The target was a ParB/Sulfiredoxin domain-containing protein from Pseudomonadota: MGDVAISNYNIVTLPVAQLRPSEEIELERAQMLAQVIAEEGRWTQPILVECSQSVIMDGHHRHFCATTLNLSFVPCVVLSYDDPNLDVTYWRDSTPVDVEQIIKAGLSGDLMKSKTTRHRLHVQLPSCSVDLNELK

The starting binder was a nanobody of 118 residues: QVQLQESGGGLVQAGGSLRLSCAASGYTVSSAKNGWYRQAPGKEREFVAAISREGDTAYADSVKGRFTISRDNAKNTVYLQMNSLKPEDTAVYYCAALVLTPSLKLYWGQGTQVTVSS

This is the structural model for those sequences.
Amino acid sequence: MGDVAISNYNIVTLPVAQLRPSEEIELERAQMLAQVIAEEGRWTQPILVECSQSVIMDGHHRHFCATTLNLSFVPCVVLSYDDPNLDVTYWRDSTPVDVEQIIKAGLSGDLMKSKTTRHRLHVQLPSCSVDLNELK
Amino acid sequence: QVQLQESGGGLVQAGGSLRLSCAASGYTVSSAKNGWYRQAPGKEREFVAAISREGDTAYADSVKGRFTISRDNAKNTVYLQMNSLKPEDTAVYYCAALVLTPSLKLYWGQGTQVTVSS
């Protein structure tokens, strides 16, 4: 019998207004996603958020959906760029990403284009299934 | 200035072992997240392994159990021990460091070729 390595990542509920997007969204995709989430009635995929400034790493469309659905809170996983499981690249080229640019975009609101950066966590995230009524 | 210099690449038979070194200057390896990536011809550069400032490690699924990242703070050097090598491991291996000086930036080495023959 081997021990199962369980992720040490916790899902925390954060105010939607606290999160700082770093990228633009694709409106039609976001509207379709909002409809899917509303139909399911549950939030299942946490947003990945940078620990010091609450800049969104992954989940920009879900963040927009939370606003569209009049949610006050959203499930998140808070990460440091120091996390060895976290990898970040550009979607459209193989050069190393400038993490400073991501943080500055979130702080300034001068958003990068949709699908500029790709944040990957190389472990499985904990399960998430939160009733939308609990996020209002 | 931050500089990263890889060494230890070469030709090795499948099933063999190789140890890559990344000599760092301009920062202390224990003060940064250090990592290894690789890129085969015609493919995207992919994550291999990383070690955090506190020494926590992570590995891509494809290398877990075969590769070990480590560092020697006295030599200011990061290592990648590669065991049970497969032809699929053939790539240019890059050392990377995410360093705060004074803003947070990712730095890269020039790469070292690893070729695993069948």
């Amino acid at each position: 019998m081997g021990d199962v390595a369980i992720s040490n990542y916790n899902i925390v509920t954060l105010p939607v207004a606290q999160l700082r997007p770093s990228e633009e969204i694709e409106l039609e995709r976001a509207q379709m996603l909002a409809q899917v989430i509303a139909e399911e009635g549950r939030w299942t995929q946490p947003i990945l958020v940078e620990c010091s400034q609450s800049v969104i790493m992954d989940g920009h469309h879900r963040h927009f959906c939370a606003t569209t659905l009049n949610l006050s809170f959203v499930p998140c996983v808070v990460l440091s760029y120091d996390d060895p499981n976290l990898d970040v690249t550009y979607w459209r080229d193989s050069t190393p990403v400038d993490v400073e640019q991501i943080i500055k975009a979130g702080l300034s609101g001068d958003l990068m284009k949709s699908k500029t950066t790709r944040h990957r966590l190389h472990v499985q995230l904990p399960s998430c299934s939160v009733d939308l009524n609990e996020l209002k | 200035q931050v500089q990263l210099q890889e060494s230890g690449g070469g030709l090795v038979q499948a099933g063999g072992s190789l140890r890559l070194s990344c000599a760092a200057s301009g920062y202390t390896v224990s003060s940064a997240k250090n990592g290894w990536y690789r890129q085969a011809p015609g493919k995207e550069r992919e994550f291999v392994a990383a070690i955090s400032r506190e020494g926590d490690t992570a590995y891509a699924d494809s290398v877990k159990g075969r590769f070990t990242i480590s560092r020697d703070n006295a030599k200011n050097t990061v290592y990648l021990q590669m065991n049970s090598l497969k032809p699929e491991d053939t790539a240019v291996y890059y050392c990377a460091a995410l360093v705060l000086t004074p803003s947070l930036k990712l730095y890269w080495g020039q790469g070292t070729q690893v070729t695993v023959s069948s």

The site comprised an acidic target loop (Y81 to N85), the strand following it, and a second stretch running from P96 into a helix at V99 and E100. The nanobody's K33, in CDR1, hydrogen-bonded to the backbone of target Y81, D83 and L86. In CDR2, A50, S52 and A58 gathered around target P84, and R53 formed a salt bridge with target D82. CDR3 lay along the second stretch, while framework residues Y37 and F47 met target D87.

Residues are numbered sequentially along each chain, without an antibody numbering scheme. All structures and effects on binding were computed, and none was measured.

The first mutant combined S52H and A58T, and its predicted binding was sharply reduced. Binder S52 had rested against target P84, and A58 against P84 and N85. With the replacements, the nanobody could not be placed reliably on the target. Both new side chains were larger, which suggested crowding at the proline, although their effects could not be separated.

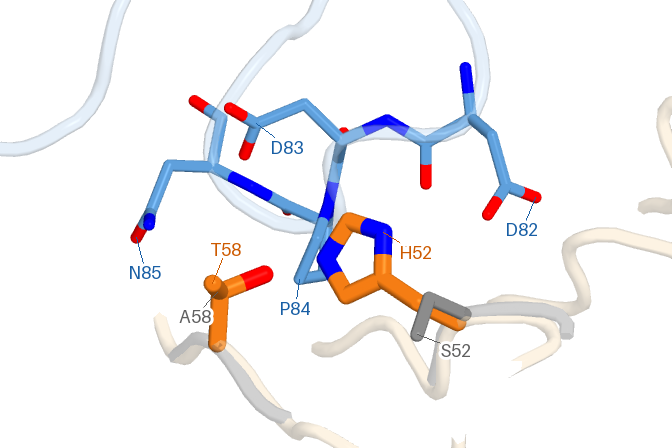
S52H and A58T laid onto the earlier pose near target D82 to N85, with old side chains gray, new ones orange and target residues blue. Only one of the repeated predictions is pictured each time, with dashes for its possible hydrogen bonds; only those that persist from model to model count as bonds in the text.

The mutant with I51F and R53N probably bound far less strongly than the starting design, according to the prediction. Binder I51 had only grazed target P84, but R53 had held target D82 through a salt bridge, packing and a backbone hydrogen bond. No dependable pose emerged for the mutant. Neutral asparagine could not supply the charge pair, a plausible cost, though the bulkier phenylalanine may also have contributed.

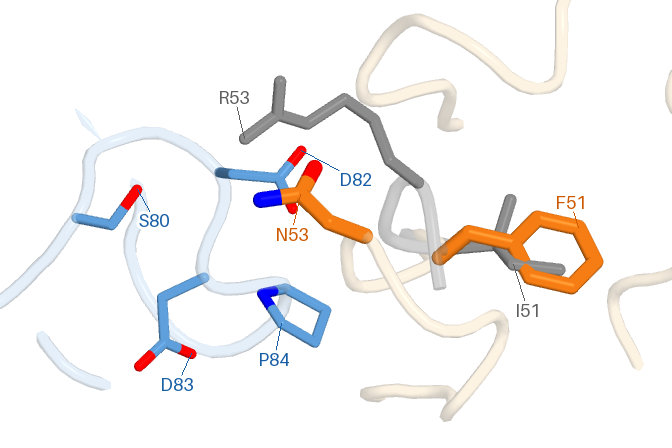
R53N and I51F laid onto the earlier pose, beside target S80, D82, D83 and P84.

Set against the running best, still the starting design, A32R underperformed in predicted binding. The CDR1 alanine had made no steady contact with the target, and the arginine merely brushed target D82. A positive charge near the acidic loop was apparently not enough to help.

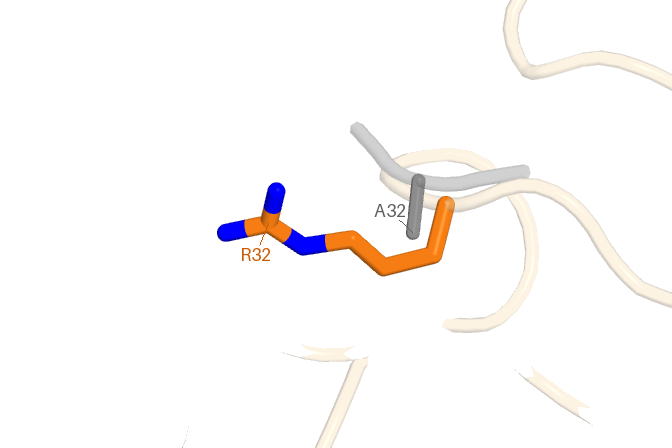
A32R, with no target residue close enough to be drawn.

It would seem that A58L left predicted affinity much lower. The alanine's methyl group had sat against target P84 and N85, whereas the leucine mutant had no trustworthy placement. The likely reason was a lack of room for a larger, branched side chain.

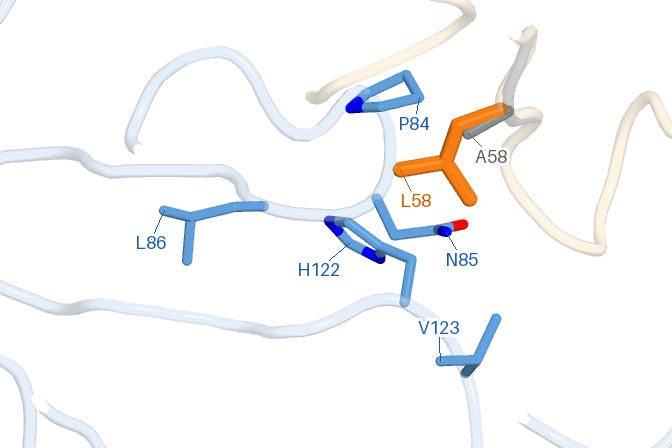
A58L laid onto the earlier pose, with target P84, N85, L86, H122 and V123.

Taken alone, A32S may well have bound less tightly than the running best, as modelled. Neither alanine nor serine kept a steady contact with the target, so the contacts did not explain the loss. The alanine stayed.

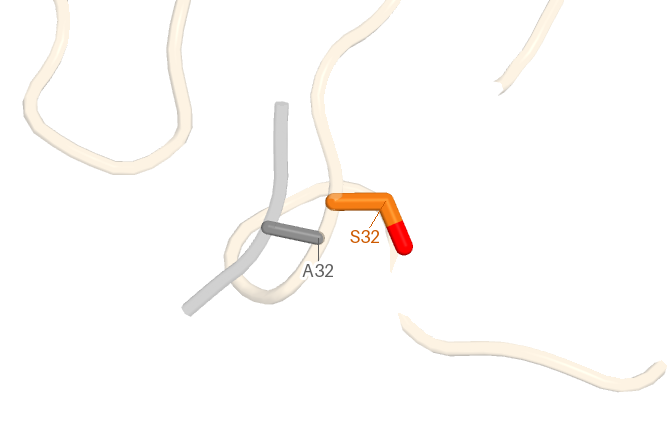
A32S, with no target residue within drawing distance.

Predicted binding improved after D56S. Both aspartate and serine at this CDR2 position touched target P84 only lightly, so the gain was not traceable to a new contact. Removing a negative charge near a target loop bearing D82 and D83 may have eased repulsion. This mutant became the running best.

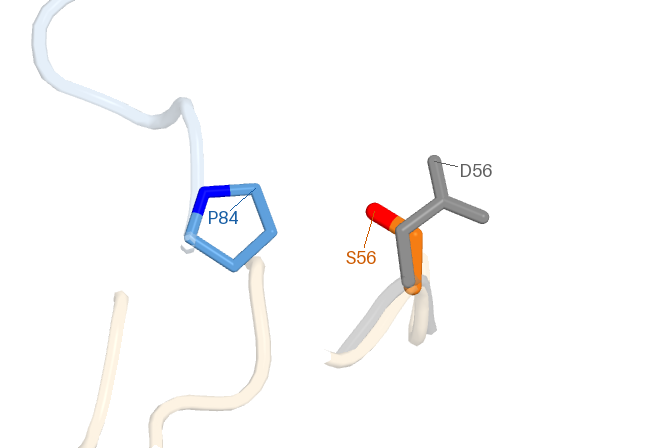
D56S beside target P84.

The A58Y mutant, built on D56S, was predicted to bind far less strongly. The alanine's fit against target P84 and N85 gave way to a complex with no reliable geometry. As with leucine, excess bulk was the simplest interpretation.

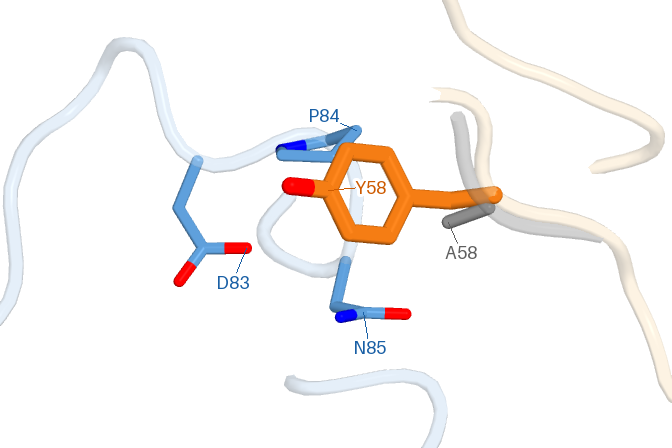
A58Y laid onto the earlier pose, next to target D83, P84 and N85.

The pair A58Y and L106Y fell far short of the running best in computed binding. In CDR3, L106 had lain against target V97 and shared a backbone hydrogen bond with it, while binder A58 had met target P84 and N85. Neither tyrosine could be positioned with confidence. Because A58Y had produced a large loss by itself, the result said little about tyrosine at 106.

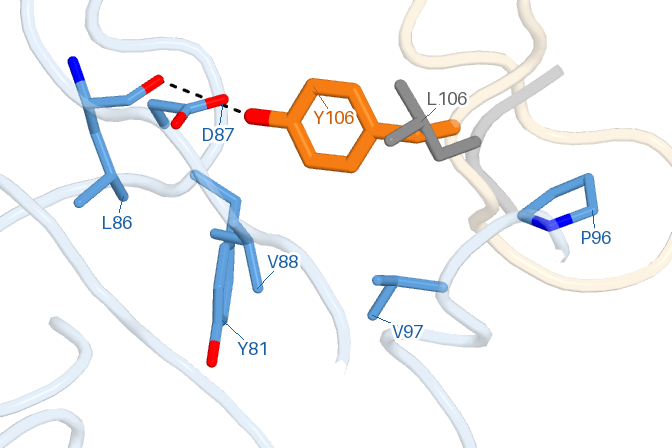
L106Y among target Y81, L86, D87, V88, P96 and V97.

A58G appeared to leave predicted affinity higher. Where alanine had pressed against target P84 and N85, glycine scarcely reached them. Read together with leucine and tyrosine, this suggested that even a methyl group was a tight fit here, although glycine's greater backbone freedom may also have helped. A58G joined D56S in the running best.

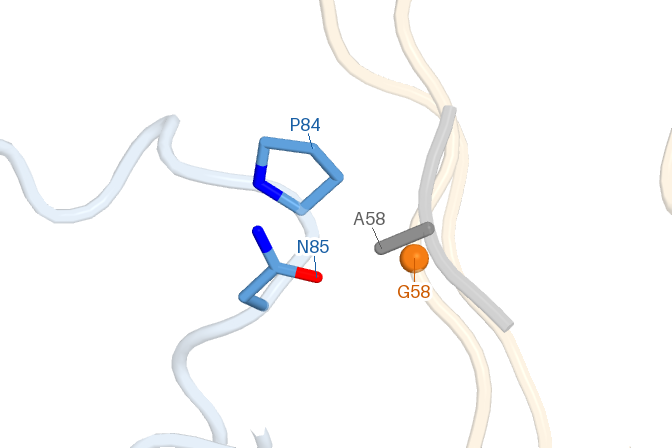
A58G beside target P84 and N85.

On its own, S52K was expected to bind much less tightly than the new running best. The serine had nestled against target D82 and P84, and the lysine mutant could not be placed convincingly. Lysine would have complemented the aspartate in charge, but its long side chain probably did not fit the space that serine occupied.

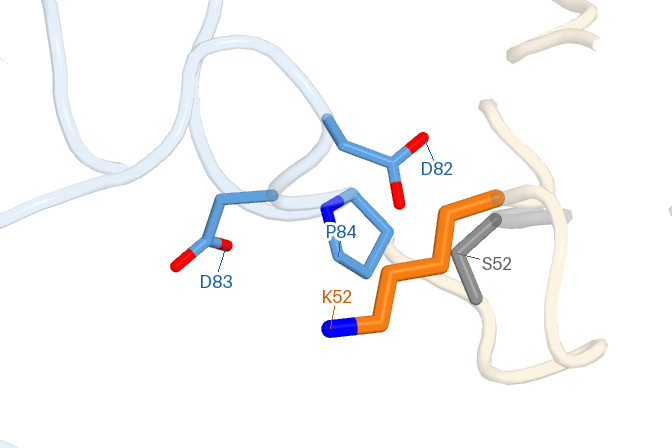
S52K with target D82, D83 and P84.

After S52K and G58E together, modelled binding was again greatly reduced. The serine's contacts with target D82 and P84, and the glycine's light touch on P84 and N85, gave way to an uncertain pose. Glutamate brought bulk and negative charge toward the acidic loop, but its own cost was unknown, since S52K alone had already produced a large loss.

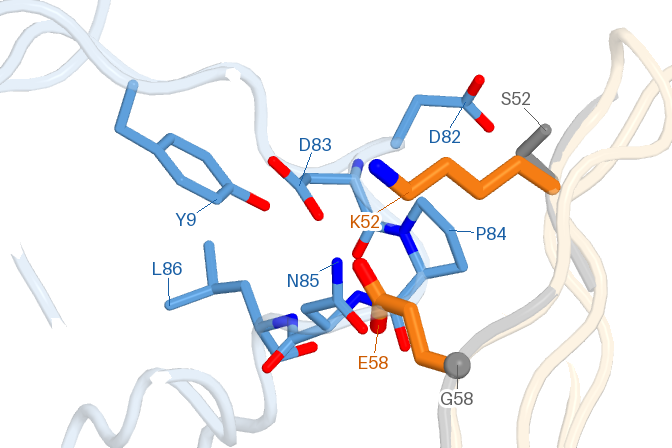
S52K and G58E laid onto the earlier pose, with target Y9 and D82 to L86.

The mutant carrying S56G and L106Q probably bound more strongly, by the computed comparison. Glycine at 56 grazed target P84 just as serine had. Glutamine at 106 retained the leucine's backbone hydrogen bond with target V97, packed against P96 and V97, and added side-chain hydrogen bonds to the backbone of V88 and V97. An amide can both donate and accept hydrogen bonds, which leucine's side chain cannot. This made L106Q the likelier source of the gain, though no mutant isolated it. Both replacements were carried forward.

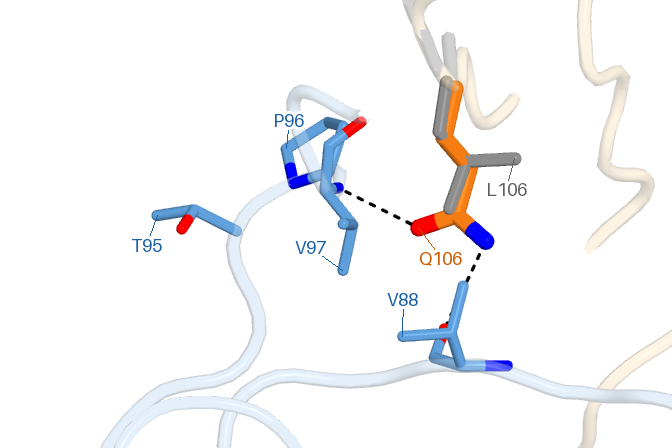
L106Q with target V88, T95, P96 and V97.

In predicted binding, T57Q roughly matched the running best. The CDR2 threonine had made glancing contacts with target V4, P84 and N85, and glutamine kept only those with P84 and N85. The side chain seemed to contribute little, and threonine was retained.

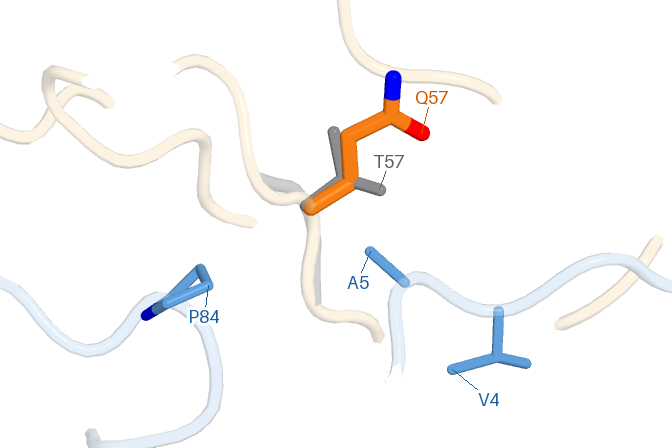
T57Q near target V4, A5 and P84.

It would seem that T57M left predicted affinity about where it was. Methionine likewise lost the threonine's faint contact with target V4 and only skimmed P84 and N85. Since a polar and a hydrophobic replacement fared alike, position 57 appeared to be peripheral. The running best was unchanged.

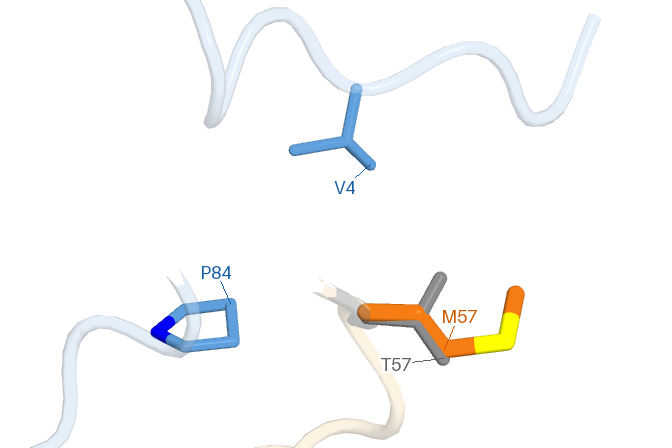
T57M near target V4 and P84.

Taken alone, S103N may well have bound as tightly as the running best, as modelled. The CDR3 serine had leaned on target E100, which asparagine hardly touched, while binder K105 gained a salt bridge with E100. The two changes may have offset each other, and the replacement was not kept.

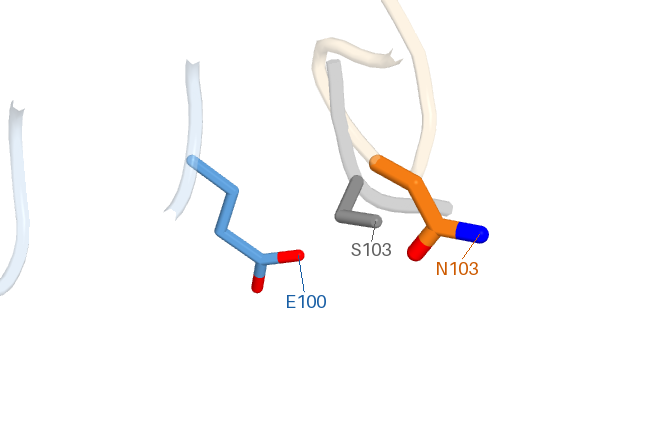
S103N beside target E100.

Computed binding after S103P was essentially unchanged. The serine's packing against target E100 gave way to faint proline contacts with D98 and E100, and binder L100 came to rest against target Y81. CDR3 evidently could trade one contact for another without net gain, and serine stayed.

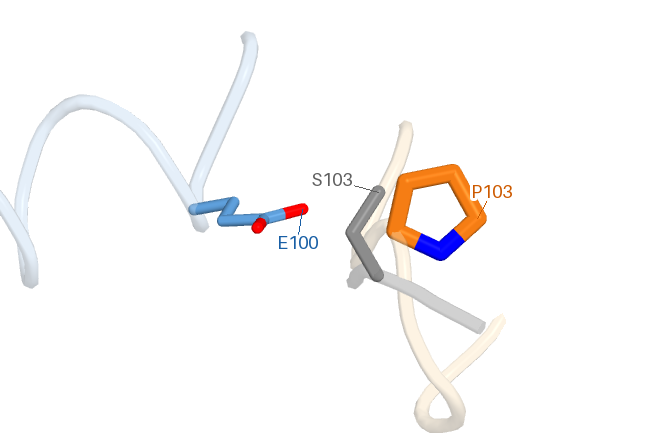
S103P beside target E100.

The best design overall was the mutant obtained with S56G and L106Q: QVQLQESGGGLVQAGGSLRLSCAASGYTVSSAKNGWYRQAPGKEREFVAAISREGGTGYADSVKGRFTISRDNAKNTVYLQMNSLKPEDTAVYYCAALVLTPSLKQYWGQGTQVTVSS

It differed from the start by D56G, A58G and L106Q, and was predicted to bind far more strongly, with a confidently modelled interface.

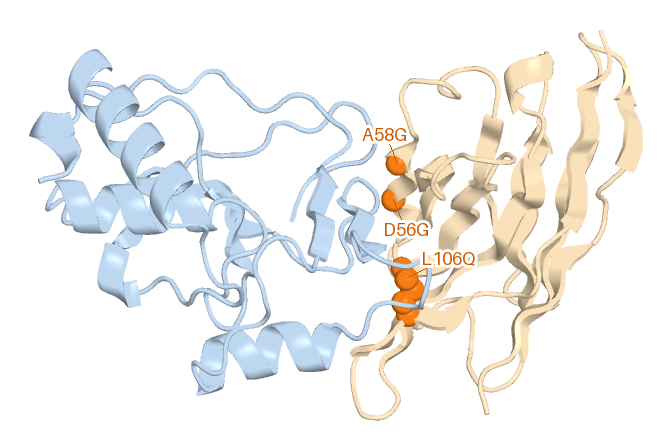
The whole final complex, with the target pale blue, the binder pale orange and the side chains that differ from the start as orange spheres.

Against this target, the predictions favored a binder that approached the acidic loop closely and offered hydrogen bonds to the target's backbone. In the final model, binder K33 bonded to the backbone of target Y81, D83 and L86, and R53 paired with target D82. In CDR3, the amide of Q106 reached the backbone of target V88 and V97, L104 made backbone bonds with target V99 and E100, and L98 covered target Y81. The framework supplied aromatic side chains, with Y37 and F47 at target D87 and W108 at target P96, and a salt bridge from E44 to target R118. Of these binder positions, only 53 and 106 were varied, so the roles of the others rested on modelled contacts alone.

Around target P84, the predictions favored small, uncharged binder residues: serine at 52, serine or glycine at 56, and glycine at 58. Positions 57 and 103 tolerated the replacements tried but gained nothing from them. The changes to avoid were larger side chains at 52 or 58, arginine or serine in place of A32, and the combination of I51F with R53N.